# An antibody Fv against an acyl carrier protein from Mumia

A glutamate projects from the last helix of this acyl carrier protein from Mumia, offering a negative charge among small and nonpolar neighbors. The site around it takes in the end of the chain and a proline-rich stretch near the beginning. The binder is an antibody Fv. All structures and outcomes here come from computation, and none has been measured experimentally.

Target: MQTPPPSVVDEIASIVDQIIPTRDDGALNPSSSFVDDLRMERPALGELALAIEERFGVRVPEEALAGTVGDVVALVERELASG

Starting design: VH: EVQLQESGPSLVKPSQTLSLTCSVTGDSVTRLYRSWIRKFPGNKLEYMGYIDRDGDTYYHPSLKSRISITRDTSKNQYYLQLNSVTTEDTATYYCASMHGYVWGAGTTVTVSS VL: DIVLTQSPATLSVTPGDSVSLSCRASQSVSWRLHWYQQKSHESPRLLIKYASLSISGIPSRFSGSGSGTDFTLSINSVETEDFGMYFCQQEDNWPYTFGGGTKLEIK

Folding the sequences together gives this model.
């Protein structure tokens, strides 16, 4: 039985877990900051942007990764919904 | 600009099959998860189901025995089929993107003898 | 199925009033709660995602708060174009469900 696909937030959380697998279980939420809360450095942010592009077909500019998970989710969902 | 537009009959008799088409313009039908949602008289909304990018379908459990969501990539359309309708299926039917950003205008279907 | 209970069912206000609409879930949906507006003869319009995430193109007078089971949509200084139906929707567990709606109407 197939389960429904996860939300964009859940998919991004899964990608982050793959990139920094030693992170404790803390729930990723829209207010989490990639740099400040998740402590991601440029190499990891680069991997994140590429993985998001591979998974969603949406290019994530570097300035979006300076913000929160919610900022990136909003960008991804808006691009997925626009023509 | 992405647009979704529902089409199909406005009147269906009980026990028949309701068939609706959603035409997608400005986007590929396979790029997003595509949903069917209905609004009953009295403003109750029901998320009927959706078809994902790979063509896998997810249905509301109460509808699973009689619902089918399909698509045709060559026509850039996706479809709702609801079998064995009753008057309780009278509603306005919407096609929508799963993420909620784009909705069709809706089409009202009355099930009546 | 997760039941979403919206209150009040109807809210009568004068333009310029500030209002709060409640949505309560039968079990925790964490932050996976969204708000929609539907005006007469229109399709639903997404206002707020993930309890509090602002949507581009939506007036800043709309804001959301809450988590778990208790959620609020706030409209600061209601405008005449805001009258209509408001629905919450959860995407925490399948099937996804909607609240019964709150009708915002002119007093």
């Amino acid at each position: 039985m197939q389960t429904p696909p996860p939300s964009v937030v859940d998919e991004i959380a899964s990608i982050v877990d793959q990139i920094i697998p030693t992170r404790d279980d803390g729930a990723l939420n829209p207010s989490s900051s990639f740099v400040d809360d998740l402590r991601m450095e440029r190499p990891a942010l680069g991997e994140l942007a590429l993985a998001i592009e591979e998974r969603f077909g949406v290019r994530v500019p570097e300035e979006a990764l300076a913000g929160t998970v919610g900022d990136v989710v909003a960008l991804v969902e808006r691009e997925l919904a626009s023509g | 600009e992405v647009q979704l537009q529902e089409s199909g009959p406005s009147l269906v008799k009980p026990s028949q099959t309701l068939s609706l088409t959603c035409s997608v313009t400005g986007d590929s039908v396979t790029r997003l998860y595509r949903s069917w949602i209905r609004k009953f008289p009295g403003n109750k909304l029901e998320y009927m189901g959706y078809i994902d990018r790979d063509g896998d379908t997810y249905y509301h459990p109460s509808l699973k025995s009689r619902i089918s969501i399909t698509r045709d990539t060559s026509k850039n359309q996706y479809y709702l089929q609801l079998n064995s309708v009753t008057t309780e299926d009278t509603a306005t039917y919407y096609c929508a993107s799963m993420h909620g950003y784009v909705w069709g205008a809706g089409t009202t279907v009355t099930v009546s003898s | 199925d997760i039941v979403l209970t919206q209150s009040p069912a109807t809210l009568s206000v004068t333009p310029g009033d500030s209002v709060s609409l409640s949505c309560r879930a039968s079990q925790s949906v964490s932050w996976r709660l969204h708000w929609y507006q539907q005006k007469s003869h229109e399709s639903p319009r997404l206002l707020i995602k993930y309890a509090s995430l602002s949507i581009s193109g939506i007036p800043s007078r709309f804001s959301g708060s809450g988590s778990g089971t208790d959620f609020t949509l706030s409209i600061n200084s209601v405008e005449t174009e805001d009258f209509g139906m408001y629905f919450c929707q959860q995407e925490d567990n399948w099937p996804y469900t909607f609240g019964g709606g709150t009708k915002l109407e002119i007093k």

Numbering runs sequentially along each chain. Binder residues are labelled heavy or light, and unlabelled residues belong to the target.

In the starting model, the glutamate, E77, forms a salt bridge with light K49 and hydrogen bonds with light Y50 and heavy Y101. Light R32 pairs with D10, heavy CDR-H1 meets the helix end at L80, and CDR-H2 and CDR-L3 cover Q2 through P5. Each candidate is compared with the baseline, the best design up to that point.

## Light W94L

Light W94L is predicted to strengthen binding. The CDR-L3 tryptophan rests against P4 alone, whereas leucine lies along Q2, T3 and P4. The smaller, flexible side chain may follow this stretch more closely than a rigid indole can. Heavy R31 also gains contact with G83, while heavy Y58 loses P4 and P5. This candidate becomes the baseline.

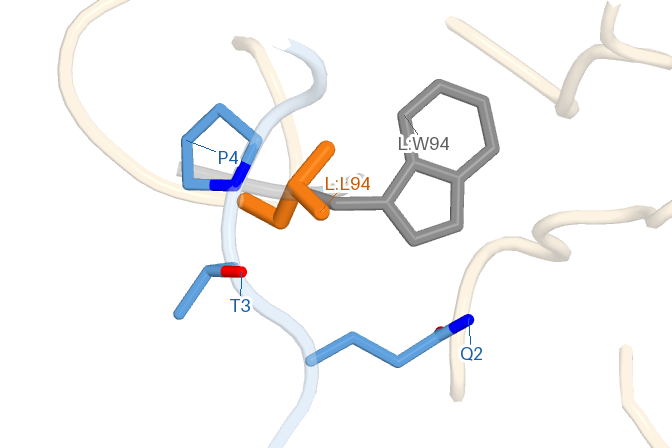
Light W94L beside target Q2, T3 and P4, with the old side chain gray, the new one orange and the target residues blue. Each close-up shows one of several predicted models, with close polar atoms joined by dashes; some don't hold up in repeat predictions, and the text doesn't count them.

## Heavy Y50L/Y59L

The CDR-H2 pair heavy Y50L/Y59L scores above the baseline. Leucine at heavy 50 keeps the tyrosine's contact with P5, and heavy 59, previously out of regular contact, now grazes Q2. Nearby, heavy Y33 gains a hydrogen bond to the P6 backbone, and heavy R53 forms a salt bridge with E11, though it also approaches the like-charged R55. Less bulk may let the loops settle closer, but neither edit can be credited alone. Both are carried forward.

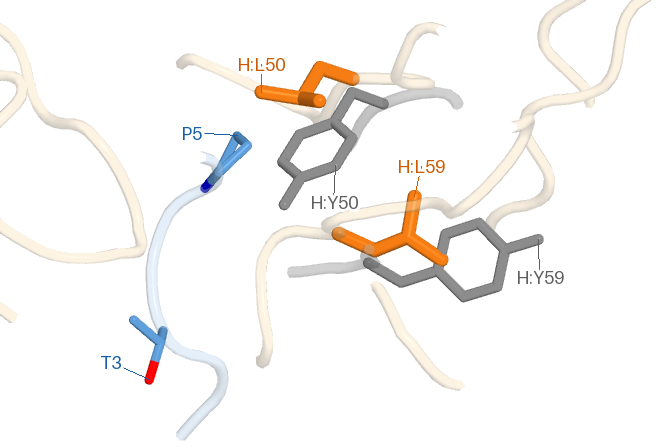
Heavy Y50L/Y59L with target T3 and P5.

## Heavy L50P and light L94F

Together, heavy L50P and light L94F are predicted to weaken binding. Proline no longer holds P5, and phenylalanine keeps P4 but gives up Q2. The bridge from heavy R53 to E11 also disappears. Both edits reduce coverage of the target's first residues, so either could be responsible. Both leucines stay.

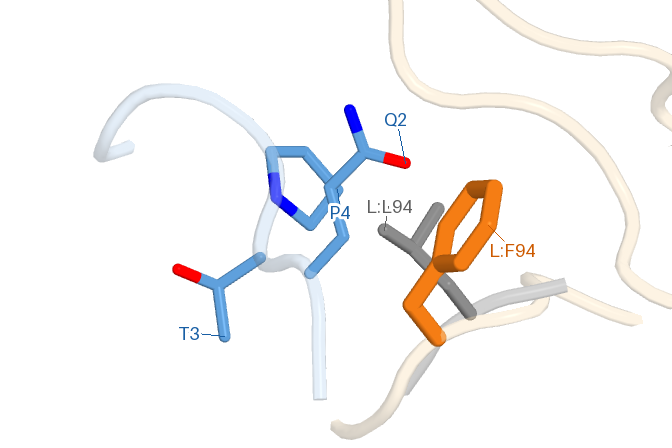
Light L94F near target Q2, T3 and P4.

## Heavy Y33I/Y101D

Heavy Y33I/Y101D scores far below the baseline and is dropped. Isoleucine still meets P5 but cannot supply the tyrosine's hydrogen bond to the P6 backbone. In CDR-H3, a ring lying across E77, R78 and A81 gives way to a carboxylate close to E77. Heavy V2 loses S82, and light Y50 loses V73. Charge repulsion is a plausible contributor, although the pair does not isolate it.

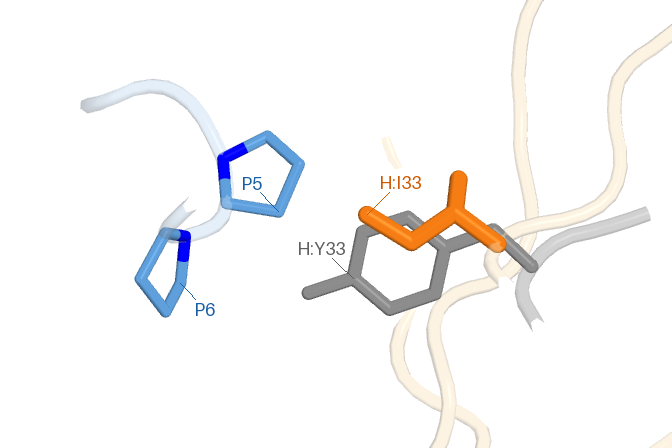
Heavy Y33I next to target P5 and P6.

## Heavy D27N/Y101G

Heavy D27N/Y101G is predicted to be tolerated, with no clear gain, so the baseline stands. Asparagine skims L80 through G83, where aspartate brushes only L80 and G83. Glycine gives up the tyrosine's contacts with the helix, and heavy Y33 lets go of P5 and P6. New contacts may compensate: heavy R31 bonds to the E79 backbone, heavy L32 reaches A81 and heavy Y58 reaches P4. In this combination, the ring at heavy 101 is dispensable.

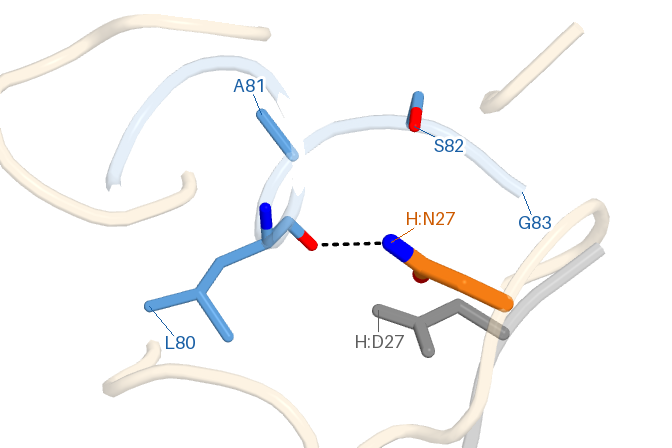
Heavy D27N alongside target L80, A81, S82 and G83.

## Heavy H99S

Heavy H99S scores about level with the baseline and is not adopted. The CDR-H3 histidine leans against E77, while serine makes no lasting contact. Heavy D27 gains G83, and heavy Y33 loses its bond to P6. The histidine seems to add little, perhaps because other residues already surround the glutamate.

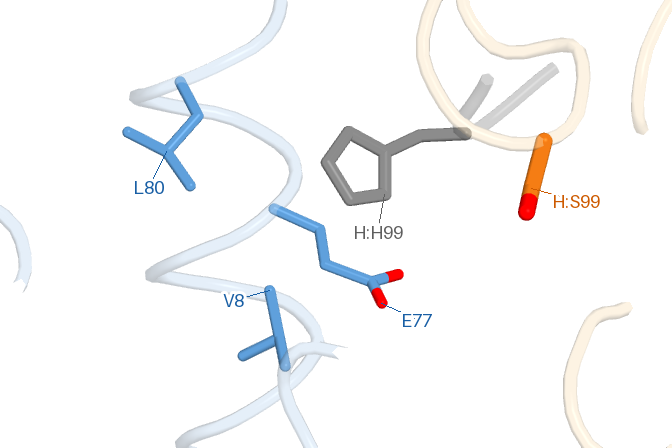
Heavy H99S with target V8, E77 and L80.

## Heavy Y101L

With heavy Y101L, the Fv is predicted to bind more weakly. Tyrosine spans E77, R78 and A81, but leucine reaches only A81. A flat ring probably covers these long side chains better than a branched aliphatic group does. Lost coverage cannot be the whole explanation, since glycine was tolerated here alongside heavy D27N. The tyrosine is retained.

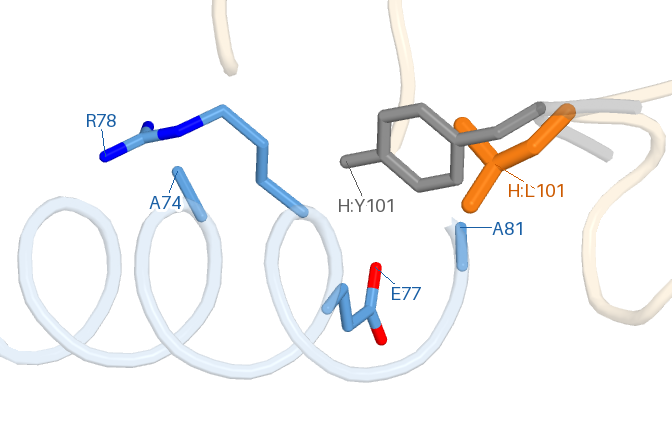
Heavy Y101L facing target A74, E77, R78 and A81.

## Heavy Y101D and light L94W

Combining heavy Y101D with light L94W is predicted to be severely damaging. The model yields no reliable arrangement of the complex, so new contacts cannot be assigned. The tryptophan reverses an earlier gain, yet the starting design docked with it. That casts suspicion on the aspartate, which previously sat close to E77. Neither edit is kept.

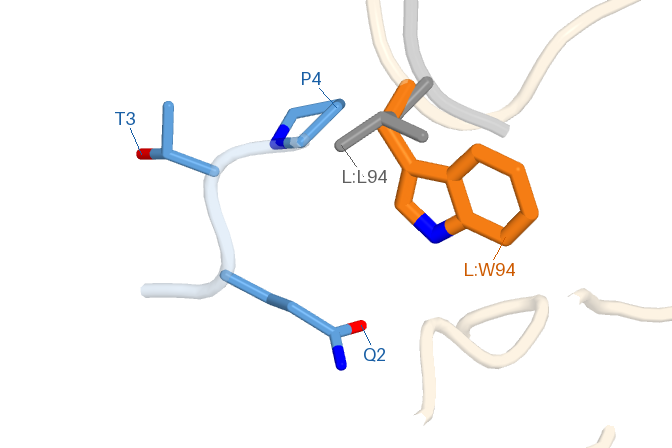
Light L94W by target Q2, T3 and P4.

## Heavy R31D/Y58E

Heavy R31D/Y58E is predicted to weaken binding greatly and is rejected. The arginine hydrogen-bonds to the L80 backbone and lies against L80 and G83, whereas aspartate only brushes L80 and A81. Glutamate likewise retains just a trace of the tyrosine's contact with Q2 and P5, and the bridge from heavy R53 to E11 is lost. A helix end exposes carbonyl oxygens, which should suit a positive donor better than an acid, but either edit could drive the decline.

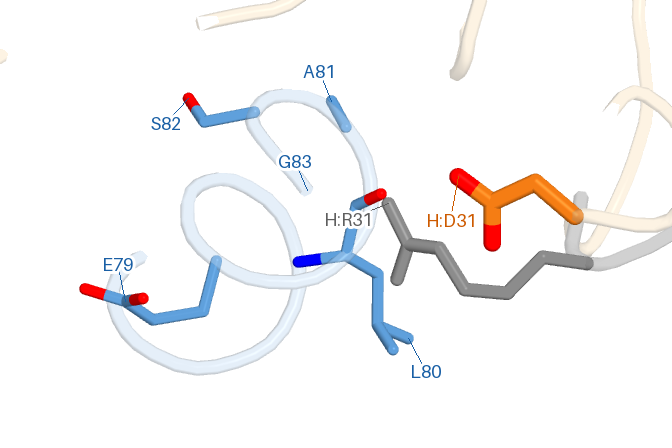
Heavy R31D at target E79, L80, A81, S82 and G83.

## Heavy G26F/D27P

Heavy G26F/D27P leaves predicted binding essentially unchanged. Phenylalanine settles against S82 and proline against G83, replacing glancing contacts. Heavy R31 adds a bond to the E79 backbone, but heavy V2 loses S82. Extra contact with this probably mobile tail appears to be worth little, and the baseline is unaltered.

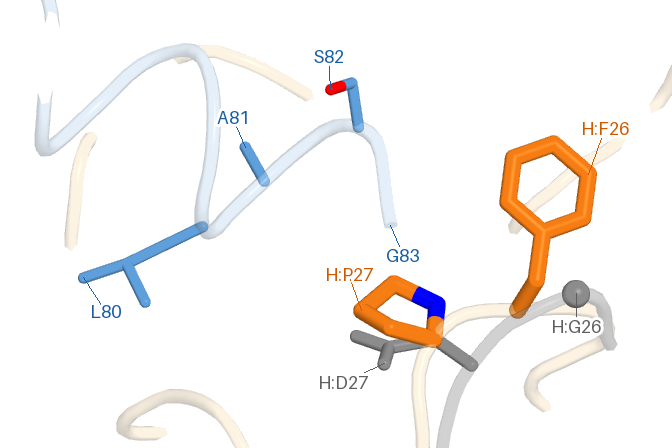
Heavy G26F/D27P near target L80, A81, S82 and G83.

## Light Y50G/L94E

Light Y50G/L94E scores far below the baseline. No dependable binding geometry emerges. The CDR-L2 tyrosine normally covers V9, P30, V73 and E77 and hydrogen-bonds to the glutamate, none of which glycine has a side chain to do. The other edit puts a charge where leucine meets Q2 and P4. Either change could unseat the complex, and both are discarded.

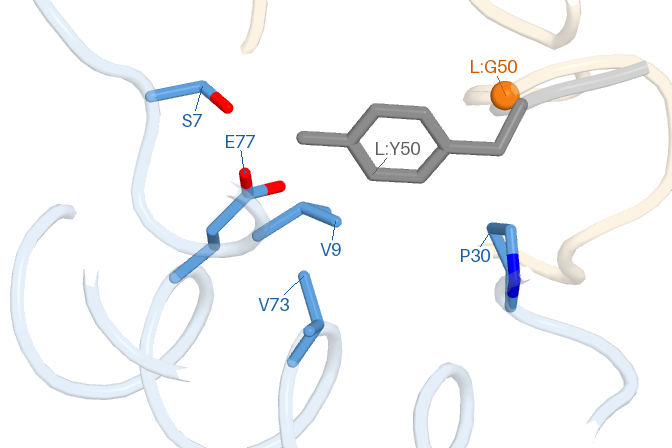
Light Y50G, laid onto the earlier design's pose, with target S7, V9, P30, V73 and E77.

## Heavy Y101F and light L94V

The candidate with heavy Y101F and light L94V is predicted to bind much more weakly. Phenylalanine keeps E77 and A81 but loses R78, and the shorter valine keeps P4 but loses Q2. Around E77, heavy H99 gains a hydrogen bond while the light K49 salt bridge breaks. That broken bridge may help explain so large an effect from conservative edits. The baseline holds.

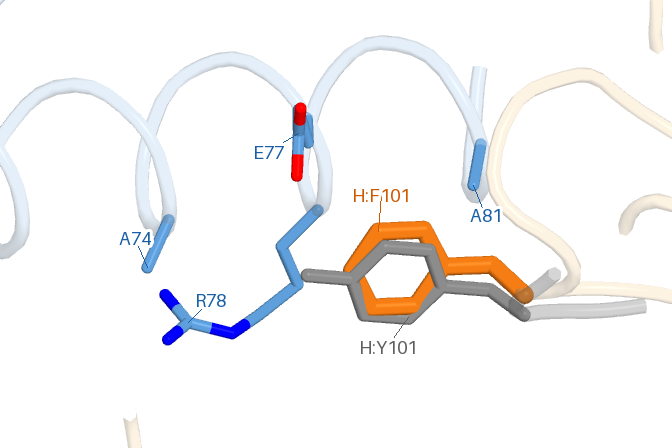
Heavy Y101F facing target A74, E77, R78 and A81.

## Heavy R31Y/L50W

A steep drop in predicted binding follows heavy R31Y/L50W. Tyrosine stays against L80 but loses the backbone hydrogen bond and G83. Tryptophan still meets P5, yet heavy Y58 loses P5, light L94 loses Q2 and heavy R53 loses E11. The large indole may crowd its neighbors away, though its share of the loss is unknown. The pair is set aside.

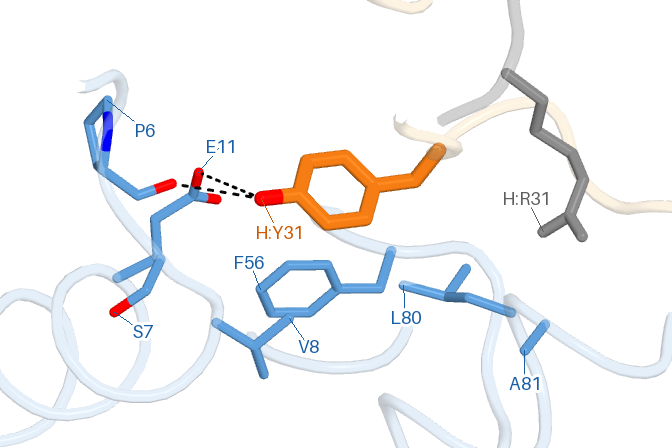
Heavy R31Y with target P6, S7, V8, E11, F56, L80 and A81.

## Heavy L50R

Heavy L50R is predicted to be strongly damaging. Leucine sits against P5, and with arginine the complex can no longer be placed with confidence. A proline ring offers no partner for a charge, so enclosing a long, charged side chain here is probably costly. Leucine remains.

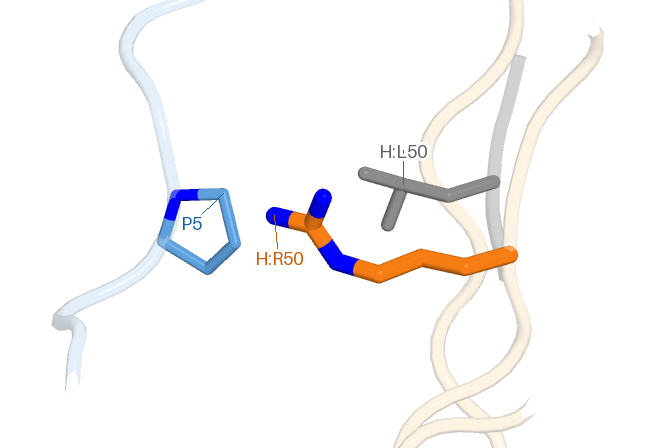
Heavy L50R beside target P5.

## Heavy D27V/Y58F

Heavy D27V/Y58F scores on a par with the baseline and is not carried forward. Valine makes firmer contact with G83, and phenylalanine preserves the contacts with Q2 and P5, suggesting that the ring matters more than the hydroxyl at heavy 58. Heavy R31 gains a bond to the E79 backbone and heavy L32 reaches A81, without evident benefit.

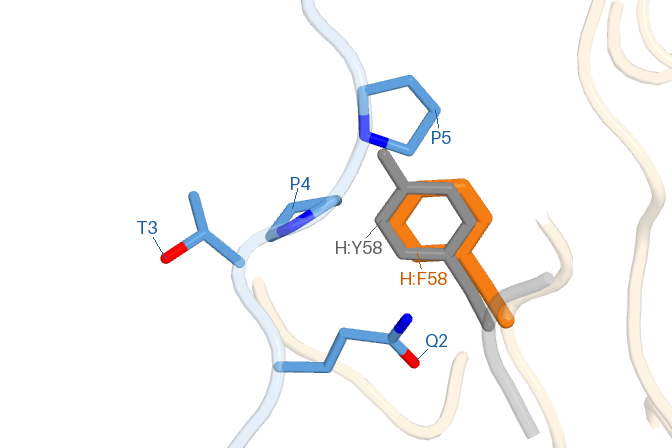
Heavy Y58F along target Q2, T3, P4 and P5.

## Heavy L32V and light N93D

Heavy L32V with light N93D is predicted to be advantageous. Valine only grazes L80, where leucine presses against it, and light 93 stays at the fringe of P4 with either side chain. Heavy D27 gains G83, while heavy Y33 loses its bond to P6. These contacts do not explain the improvement or show which edit supplies it. Both enter the baseline.

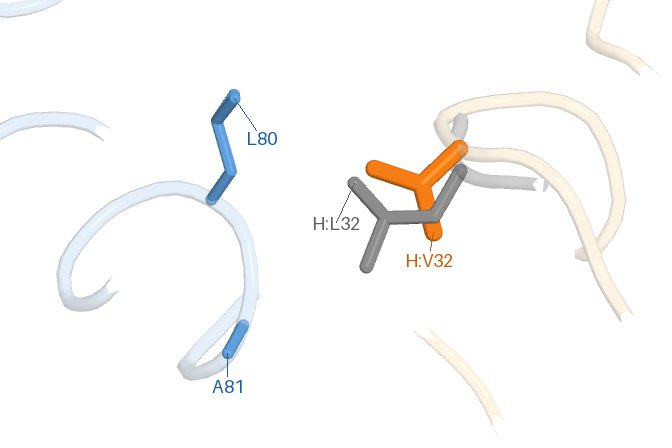
Heavy L32V next to target L80 and A81.

## Heavy V32L/Y101L

Heavy V32L/Y101L scores far below the new baseline and is not kept. Restoring leucine at heavy 32 recovers the L80 contact, and heavy Y33 bonds to P6 again. Leucine at heavy 101 touches E77 and A81 but cannot make the hydrogen bond that tyrosine donates to E77 in this baseline. Light L53 also loses A74. The result agrees with the earlier loss from heavy Y101L alone, though the reversal at heavy 32 may add to it.

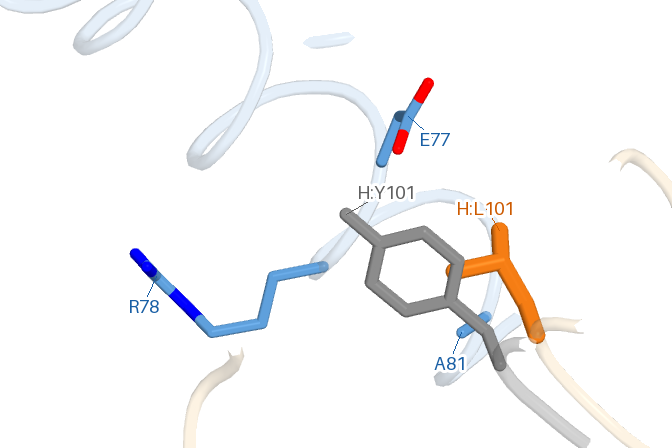
Heavy Y101L against target E77, R78 and A81.

## The resulting design

The best design carries heavy L32V/Y50L/Y59L and light N93D/W94L. It is predicted to bind far more tightly than the starting design, and its interface is modelled with confidence.

Final design: VH: EVQLQESGPSLVKPSQTLSLTCSVTGDSVTRVYRSWIRKFPGNKLEYMGLIDRDGDTYLHPSLKSRISITRDTSKNQYYLQLNSVTTEDTATYYCASMHGYVWGAGTTVTVSS VL: DIVLTQSPATLSVTPGDSVSLSCRASQSVSWRLHWYQQKSHESPRLLIKYASLSISGIPSRFSGSGSGTDFTLSINSVETEDFGMYFCQQEDDLPYTFGGGTKLEIK

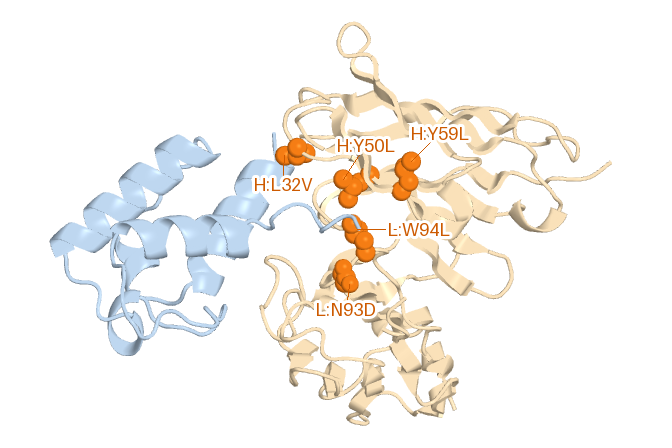
The whole final complex, with the target pale blue, the binder pale orange and side chains that differ from the start as orange spheres.

## What this target wants from a binder

The predictions favor surrounding E77 with a positive charge and aromatic hydrogen-bond donors: light K49, light Y50 and heavy Y101. Light Y50 also covers the nonpolar patch of V9, P30 and V73. At heavy 101, leucine is unfavorable and both candidates with aspartate fare very badly, although glycine is tolerated in one pairing. Light W31 against V9, N29 and P30 and light R32 paired with D10 persist in the final model but were never varied.

Along Q2 through P5, the models prefer medium-sized nonpolar side chains, namely leucine at heavy 50 and light 94, with an aromatic ring at heavy 58. Candidates that place a charge at any of these positions score far lower, and those that make either leucine larger or smaller also lose ground, though most of this evidence comes from paired edits.

At the helix end, the predictions favor keeping heavy R31 as a donor to the L80 backbone, with heavy V32 beside it, a residue that arrived together with light D93. Added contact with S82 and G83 brings no clear predicted gain. The changes to avoid are an acid beside E77, charge or excess bulk against the prolines, and loss of the tyrosine at light 50.